The target is a NUDIX domain-containing protein from Brevibacillus.

Target sequence: MYAFSDDFGLPVQLTFDPDEYRLHPAGHVLILPFYDGKLLFTRHRSRGVELPGGKIEPGESSLAAAVREVYEETGAVLEGIERIGQYTLAGGQRKDIYIAKVLTYAATPSGSDVTETVLFDTIPRDIKSDGQFSRILRDDVYPRTLERALLHPFAAPSVRS

Starting minibinder sequence: SKRERDEELAKEALRIFIKLAVILAKARHMDPSNEEEIDRTEEELRRVAREMAGSEAKMSKEAYDILEDAFRTLEEVKREYREARRR

Modelled complex:
Amino acid sequence: MYAFSDDFGLPVQLTFDPDEYRLHPAGHVLILPFYDGKLLFTRHRSRGVELPGGKIEPGESSLAAAVREVYEETGAVLEGIERIGQYTLAGGQRKDIYIAKVLTYAATPSGSDVTETVLFDTIPRDIKSDGQFSRILRDDVYPRTLERALLHPFAAPSVRS
Amino acid sequence: SKRERDEELAKEALRIFIKLAVILAKARHMDPSNEEEIDRTEEELRRVAREMAGSEAKMSKEAYDILEDAFRTLEEVKREYREARRR
Repeated sequence: MYAFSDDFGLPVQLTFDPDEYRLHPAGHVLILPFYDGKLLFTRHRSRGVELPGGKIEPGESSLAAAVREVYEETGAVLEGIERIGQYTLAGGQRKDIYIAKVLTYAATPSGSDVTETVLFDTIPRDIKSDGQFSRILRDDVYPRTLERALLHPFAAPSVRS
Repeated sequence: SKRERDEELAKEALRIFIKLAVILAKARHMDPSNEEEIDRTEEELRRVAREMAGSEAKMSKEAYDILEDAFRTLEEVKREYREARRR
């Protein structure tokens, strides 16, 4: 249960409680894909560095949209994916939040406005004033969601044995 | 144990669903999967469904929801494949 303001001073509500995020359908998804313990970002042609996401299509489940969006934007083959939260923007738009475990991905995905995938050696934490990141990612949703995601097994580095 | 088996079945259902969702995305973007891949994926889905139905312990609601989504996605994949063949 988090309530804060976005860059325009408008209210945002964020929940990680399943009893809350299962109550209301979302119209969009946001995915935090982890590859070997690192967070897999996309570079949008005009907006900058951001996370995979997008609109849920008519007749498509939220989970299907999450798998589709991450595939389209990163070429990722997933080992797993799980809804962990939801946030609501001013005006009522809702976005489901997913964490995913990535097996492989494309360095230069095709068929989208994404020009490349991006991995940082250290997962970025303080991005609100960092201009390389897309403005839509630079609010309190990202740092709060990242804190929660890092506790999830999908965020752990791969075990080689 | 039966709990470990049920957890593995749920993971299999999720993996099959992920595969079907990617196949569907390919079909809609004119990047088709081959027919053999679709048939094999359907066989895997039906096997998992039978094993889940035969389980003495009830699987979680999430597992059943994923299975339902997988069958719905398979029907959409078949529809898209039939439409692509008409072109």

All structures and outcomes described here are computed predictions that have not been checked by experiment.

## Trial 1: Ala25Gly

Ala25Gly, in the binder's first helix, lowered predicted affinity, so the starting sequence remained the working design. Alanine's methyl group had rested against target Tyr71, which glycine hardly reached. Other contacts rearranged too: binder Lys26 left Tyr71 and binder His29 lost its hydrogen bond to target Glu72, while binder Val22 picked up target Val77. Glycine probably cost both nonpolar surface and helix stability.

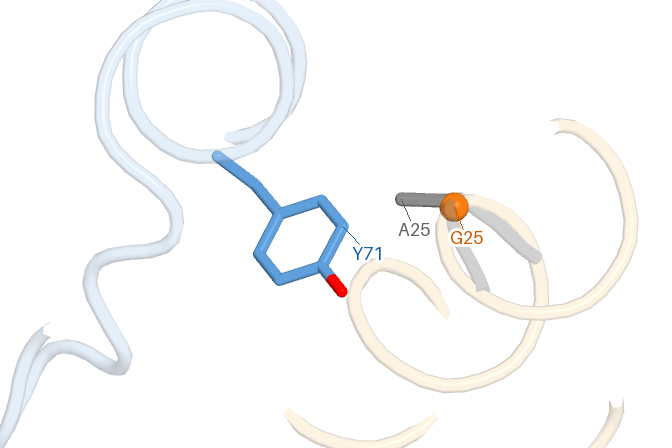
Ala25Gly beside target Tyr71, with the old binder laid onto the new pose, the old side chain in gray, the new residue in orange and the target in blue. The close-ups each come from a single predicted structure, whose polar contacts are dashed; the text follows the consensus of the predictions, so the two can differ.

## Trial 2: Ile18Arg

Predicted affinity fell sharply with Ile18Arg, and the edit was dropped. This first-helix isoleucine had sat against target Val67, Leu78 and Ile81, a hydrophobic patch where helix meets strand. The arginine variant could not be placed reliably on the target, so its contacts are unknown. A charged side chain was probably a poor match for so nonpolar a surface.

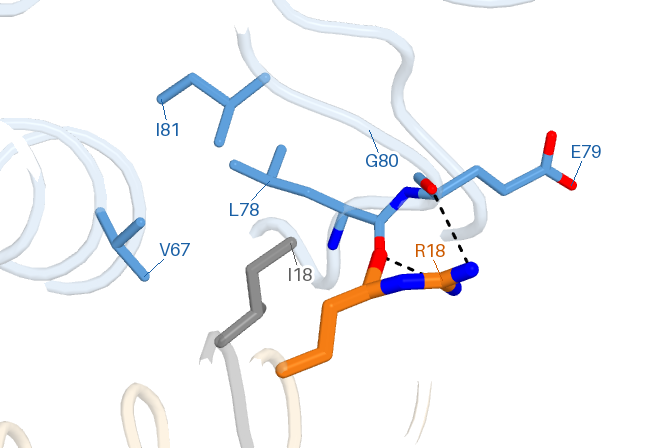
Ile18Arg with target Val67, Leu78, Glu79, Gly80 and Ile81.

## Trial 3: Arg15Phe

Arg15Phe left predicted affinity about the same and was not kept. From its place on the first helix, arginine had only grazed target Glu79, and phenylalanine merely brushed target Leu78 and Glu79. That such different side chains fared alike suggests this position contributed little to the interface.

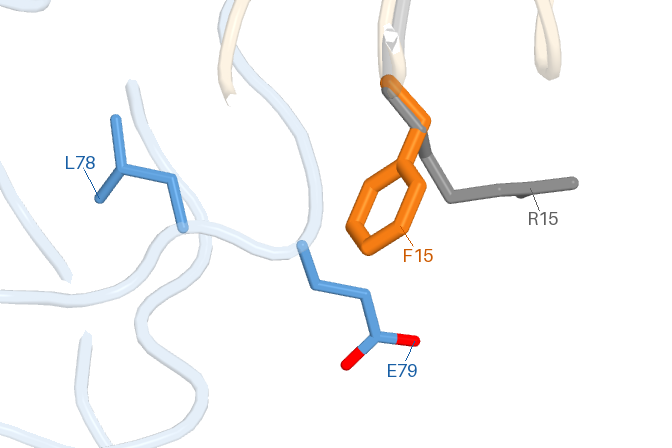
Arg15Phe near target Leu78 and Glu79.

## Trial 4: Ala25Val

Ala25Val brought a large rise in predicted affinity and entered the working design. Whereas alanine had met only target Tyr71, valine lay against both Tyr71 and Arg68, about a turn apart on the target helix. Its branched side chain likely filled space between the aromatic ring and arginine's hydrocarbon stem. The rise came despite the loss of the hydrogen bond from binder His29 to target Glu72.

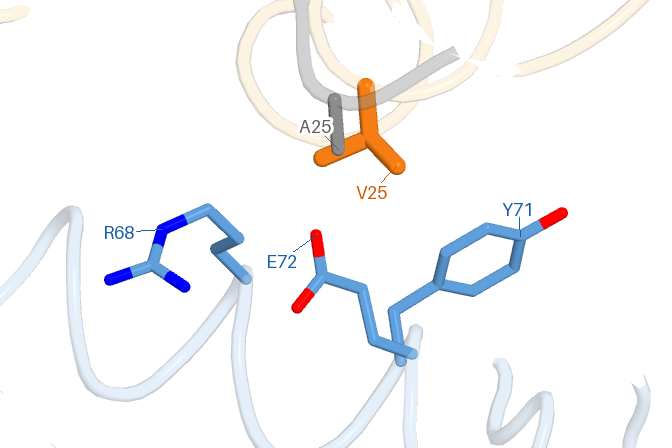
Ala25Val with target Arg68, Tyr71 and Glu72.

## Trial 5: Val22Ile

With Val22Ile, predicted affinity was essentially unchanged, and valine stayed. Both side chains leaned from the first helix onto target Tyr71. Isoleucine's extra carbon found no new partner, which may be why it was tolerated without benefit.

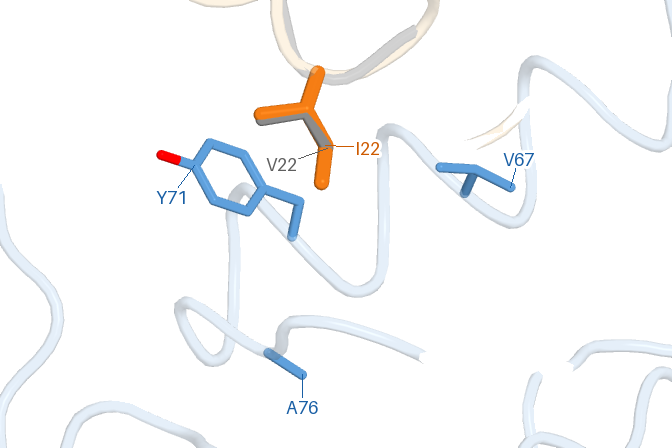
Val22Ile among target Val67, Tyr71 and Ala76.

## Trial 6: Ala21Val

Predicted affinity rose with Ala21Val, which was carried forward alongside Val25. Alanine, one turn from binder position 25, had contacted only target Val67. Valine kept that contact and extended to target Ala64 and Arg68. A modestly larger nonpolar group apparently fitted the two helices together more closely, outweighing valine's weaker preference for helical structure.

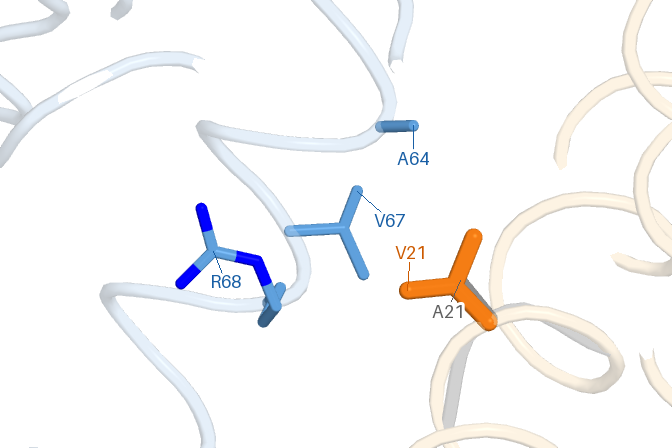
Ala21Val facing target Ala64, Val67 and Arg68.

## Trial 7: Leu14Tyr

Leu14Tyr caused a fall in predicted affinity and was set aside. This first-helix leucine had skimmed target Leu63, Gly80 and Ile81. Tyrosine made only glancing contact with Leu63 and Ile81, while binder Ile18 gained target Gly80. These small differences do not clearly explain the fall, though a rigid ring may have suited the space less well than leucine.

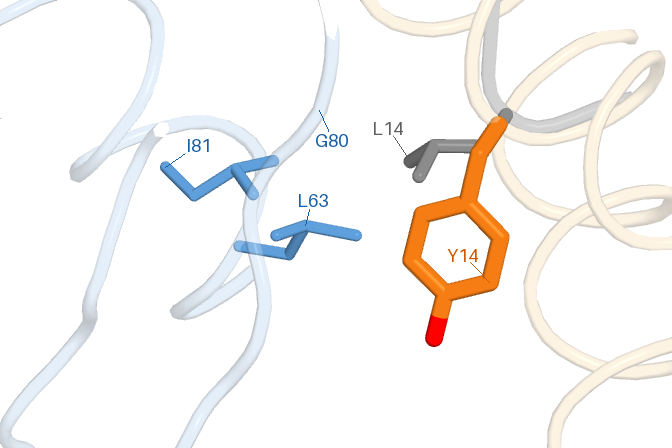
Leu14Tyr near target Leu63, Gly80 and Ile81.

## Trial 8: Val21Trp

After Val21Trp, predicted affinity fell steeply, so the working design kept valine. Tryptophan still met target Val67 and Arg68 but exchanged Ala64 for Tyr71, and the binder shifted on the target. Binder Leu14, Phe17 and Val22 found new contacts, while binder Val25 came away from target Arg68. The indole was probably too bulky to fit between the helices in their earlier arrangement.

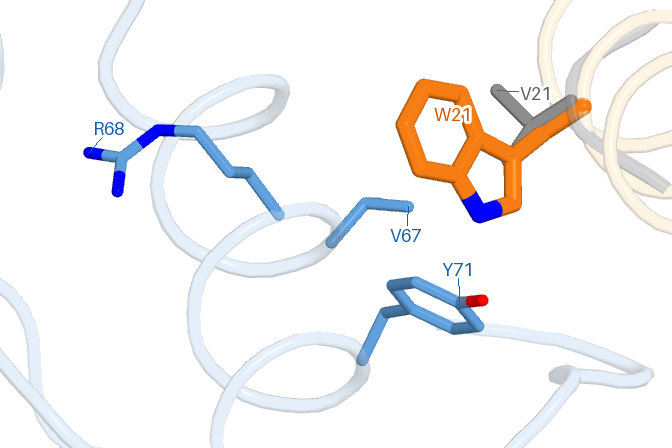
Val21Trp with target Val67, Arg68 and Tyr71, the old binder laid onto the new pose.

## Trial 9: Val21Glu

Val21Glu lowered predicted affinity and was discarded. Glutamate retained valine's contacts with target Ala64 and Val67 but lost the one with Arg68. It formed no salt bridge with that arginine and instead lay near target Glu60. Repulsion between the negative charges, together with poorer nonpolar packing, plausibly accounted for the fall.

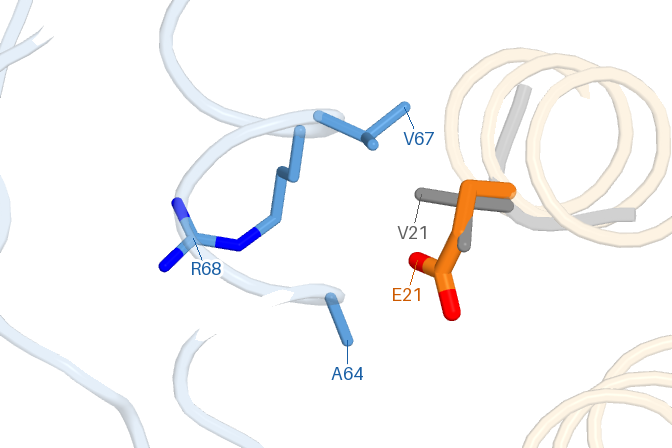
Val21Glu opposite target Ala64, Val67 and Arg68.

## Trial 10: Ile18Val

Predicted affinity fell with Ile18Val, and isoleucine was retained. One carbon shorter, valine still touched target Val67 but no longer reached Leu78 or Ile81 on the strand. Elsewhere, binder Val21 lost target Ala64, and Ile66 on the binder's third helix lost target Leu63, although binder Leu14 and Val25 gained contacts. Position 18 seemed to need enough length to span the patch as well as nonpolar character.

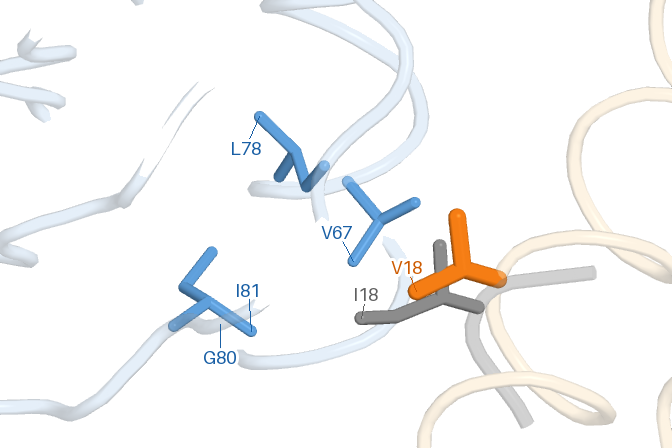
Ile18Val with target Val67, Leu78, Gly80 and Ile81.

## Trial 11: Phe17Trp

Phe17Trp produced a large fall in predicted affinity and was not adopted. Tryptophan lay against target Leu63 and Ala64, just as the first-helix phenylalanine had. The losses appeared on the binder's third helix, where Ile66 parted from target Leu63 and Asp69 lost its hydrogen bond to target Ser61. The larger ring may have held that helix away from the target.

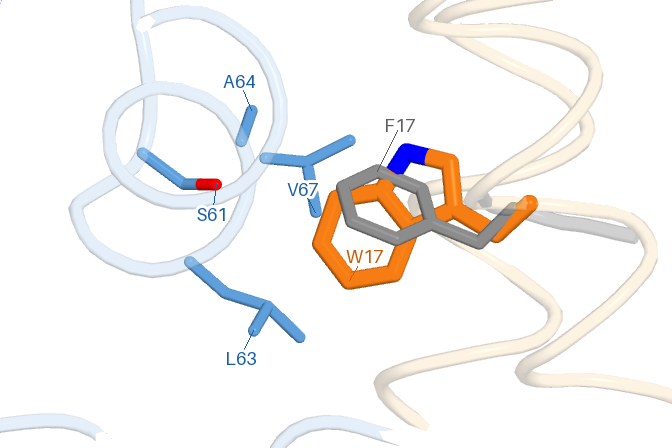
Phe17Trp beside target Ser61, Leu63, Ala64 and Val67.

## Trial 12: Ile18Tyr

Ile18Tyr sent predicted affinity far below that of the working design, which stayed as it was. Tyrosine preserved isoleucine's contacts with target Val67, Leu78 and Ile81, added Gly80 and hydrogen-bonded to the Ile81 backbone. However, binder Val21 lost target Ala64 and binder Ile66 lost target Leu63. Making room for the ring probably disturbed the surrounding fit by more than the new interactions repaid.

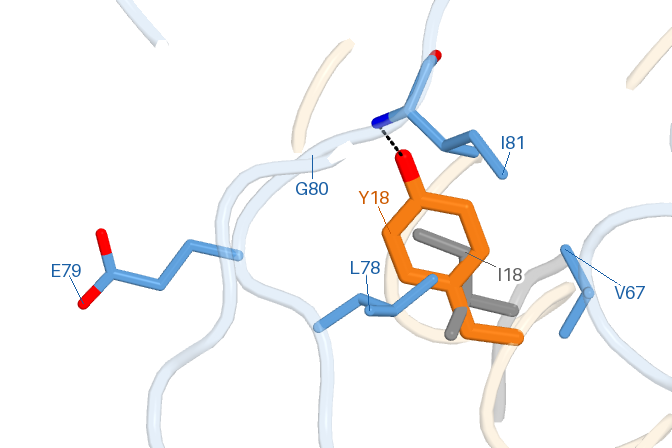
Ile18Tyr among target Val67, Leu78, Glu79, Gly80 and Ile81.

## Trial 13: Leu14Trp

A steep fall in predicted affinity followed Leu14Trp, so leucine remained. Tryptophan pressed against target Leu63, Gly80 and Ile81, which leucine had only brushed, and hydrogen-bonded to the backbone of target Glu79. Binder Val25 also reached target Glu72, and binder Arg28 formed a salt bridge with target Glu57, but binder Ile18 lost target Ile81. The indole may have crowded Ile18 off part of its patch, though the contacts alone do not explain so large a fall.

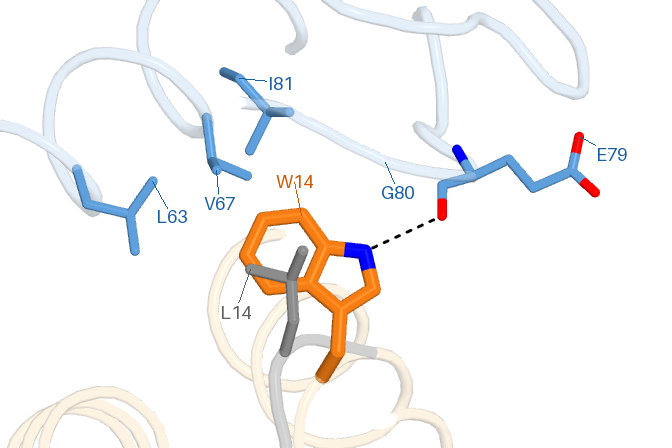
Leu14Trp with target Leu63, Val67, Glu79, Gly80 and Ile81.

## Trial 14: Phe17Arg

Predicted affinity fell greatly with Phe17Arg, and the edit was rejected. Arginine kept phenylalanine's contact with target Leu63 and made a hydrogen bond to Ser61, but gave up Ala64. Binder Ile18 gained target Gly80. As with tryptophan here, binder Ile66 lost target Leu63 and binder Asp69 lost its bond to target Ser61. The shared pattern suggests that phenylalanine's size and shape helped the third helix settle against the target.

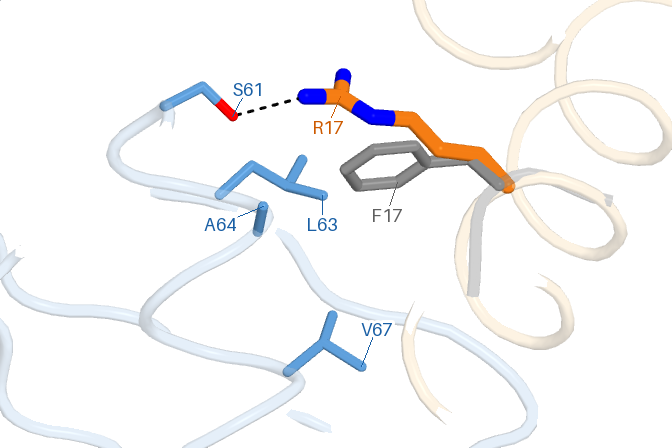
Phe17Arg beside target Ser61, Leu63, Ala64 and Val67.

## Trial 15: Met30Gly

Met30Gly raised predicted affinity and joined the working design. Neither methionine nor glycine, in the loop after the binder's first helix, made lasting contact with the target. Nearby, however, binder Lys26 came to rest on target Tyr71, a contact also seen in the starting design. The effect was presumably indirect: glycine allows backbone angles that other residues disfavor, and may have eased the end of the helix into place.

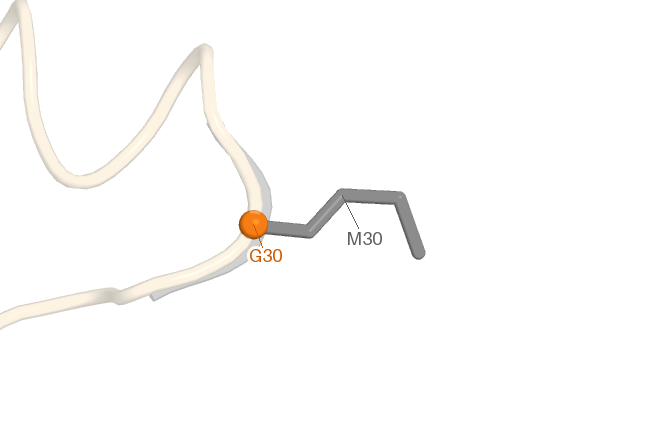
Met30Gly, with no target residue close enough to be drawn.

## The final design

The best design overall carried Ala21Val+Ala25Val+Met30Gly. Its predicted affinity was far above that of the start, and its interface was modelled with confidence.

Final sequence: SKRERDEELAKEALRIFIKLVVILVKARHGDPSNEEEIDRTEEELRRVAREMAGSEAKMSKEAYDILEDAFRTLEEVKREYREARRR

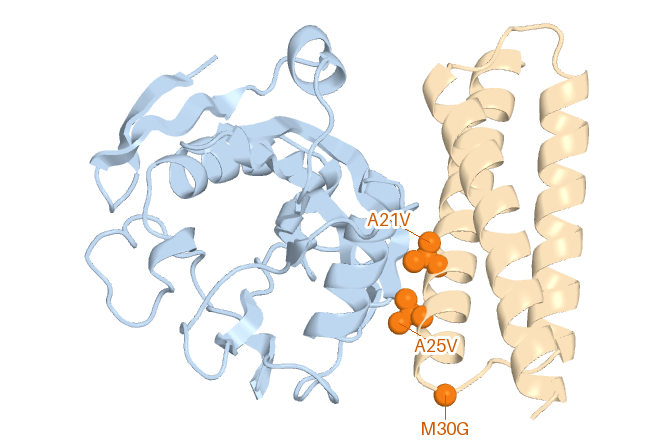
The whole final complex, with the target in pale blue, the binder in pale orange and the side chains that differ from the start as orange spheres.

## What this target wants from a binder

The predictions favor a closely fitted nonpolar face on the binder's first helix, carried by positions 17, 18, 21 and 25. Among the residues tried, they prefer phenylalanine at 17 against target Leu63 and Ala64, and isoleucine at 18 across target Val67, Leu78 and Ile81. Valines are preferred at 21 and 25, together covering the target helix from Ala64 to Tyr71.

Around that core, binder Val22 and Lys26 meet target Tyr71, and binder His29 meets target Glu72. The binder's third helix adds a salt bridge from Glu62 to target Arg22, packing between Ile66 and target Leu63, and a hydrogen bond from Asp69 to target Ser61, although that helix was never edited. Glycine is favored over methionine at binder loop position 30, while isoleucine at 22 and phenylalanine at 15 are merely tolerated.

On the binder, the predictions argue against charged residues at 17, 18 and 21, against shortening 18 to valine or 25 to glycine, and against larger aromatic side chains at 14, 17, 18 and 21. Several of those edits added contacts or hydrogen bonds and still lowered predicted affinity. The favored side chains fill the available space while leaving the neighboring nonpolar contacts intact.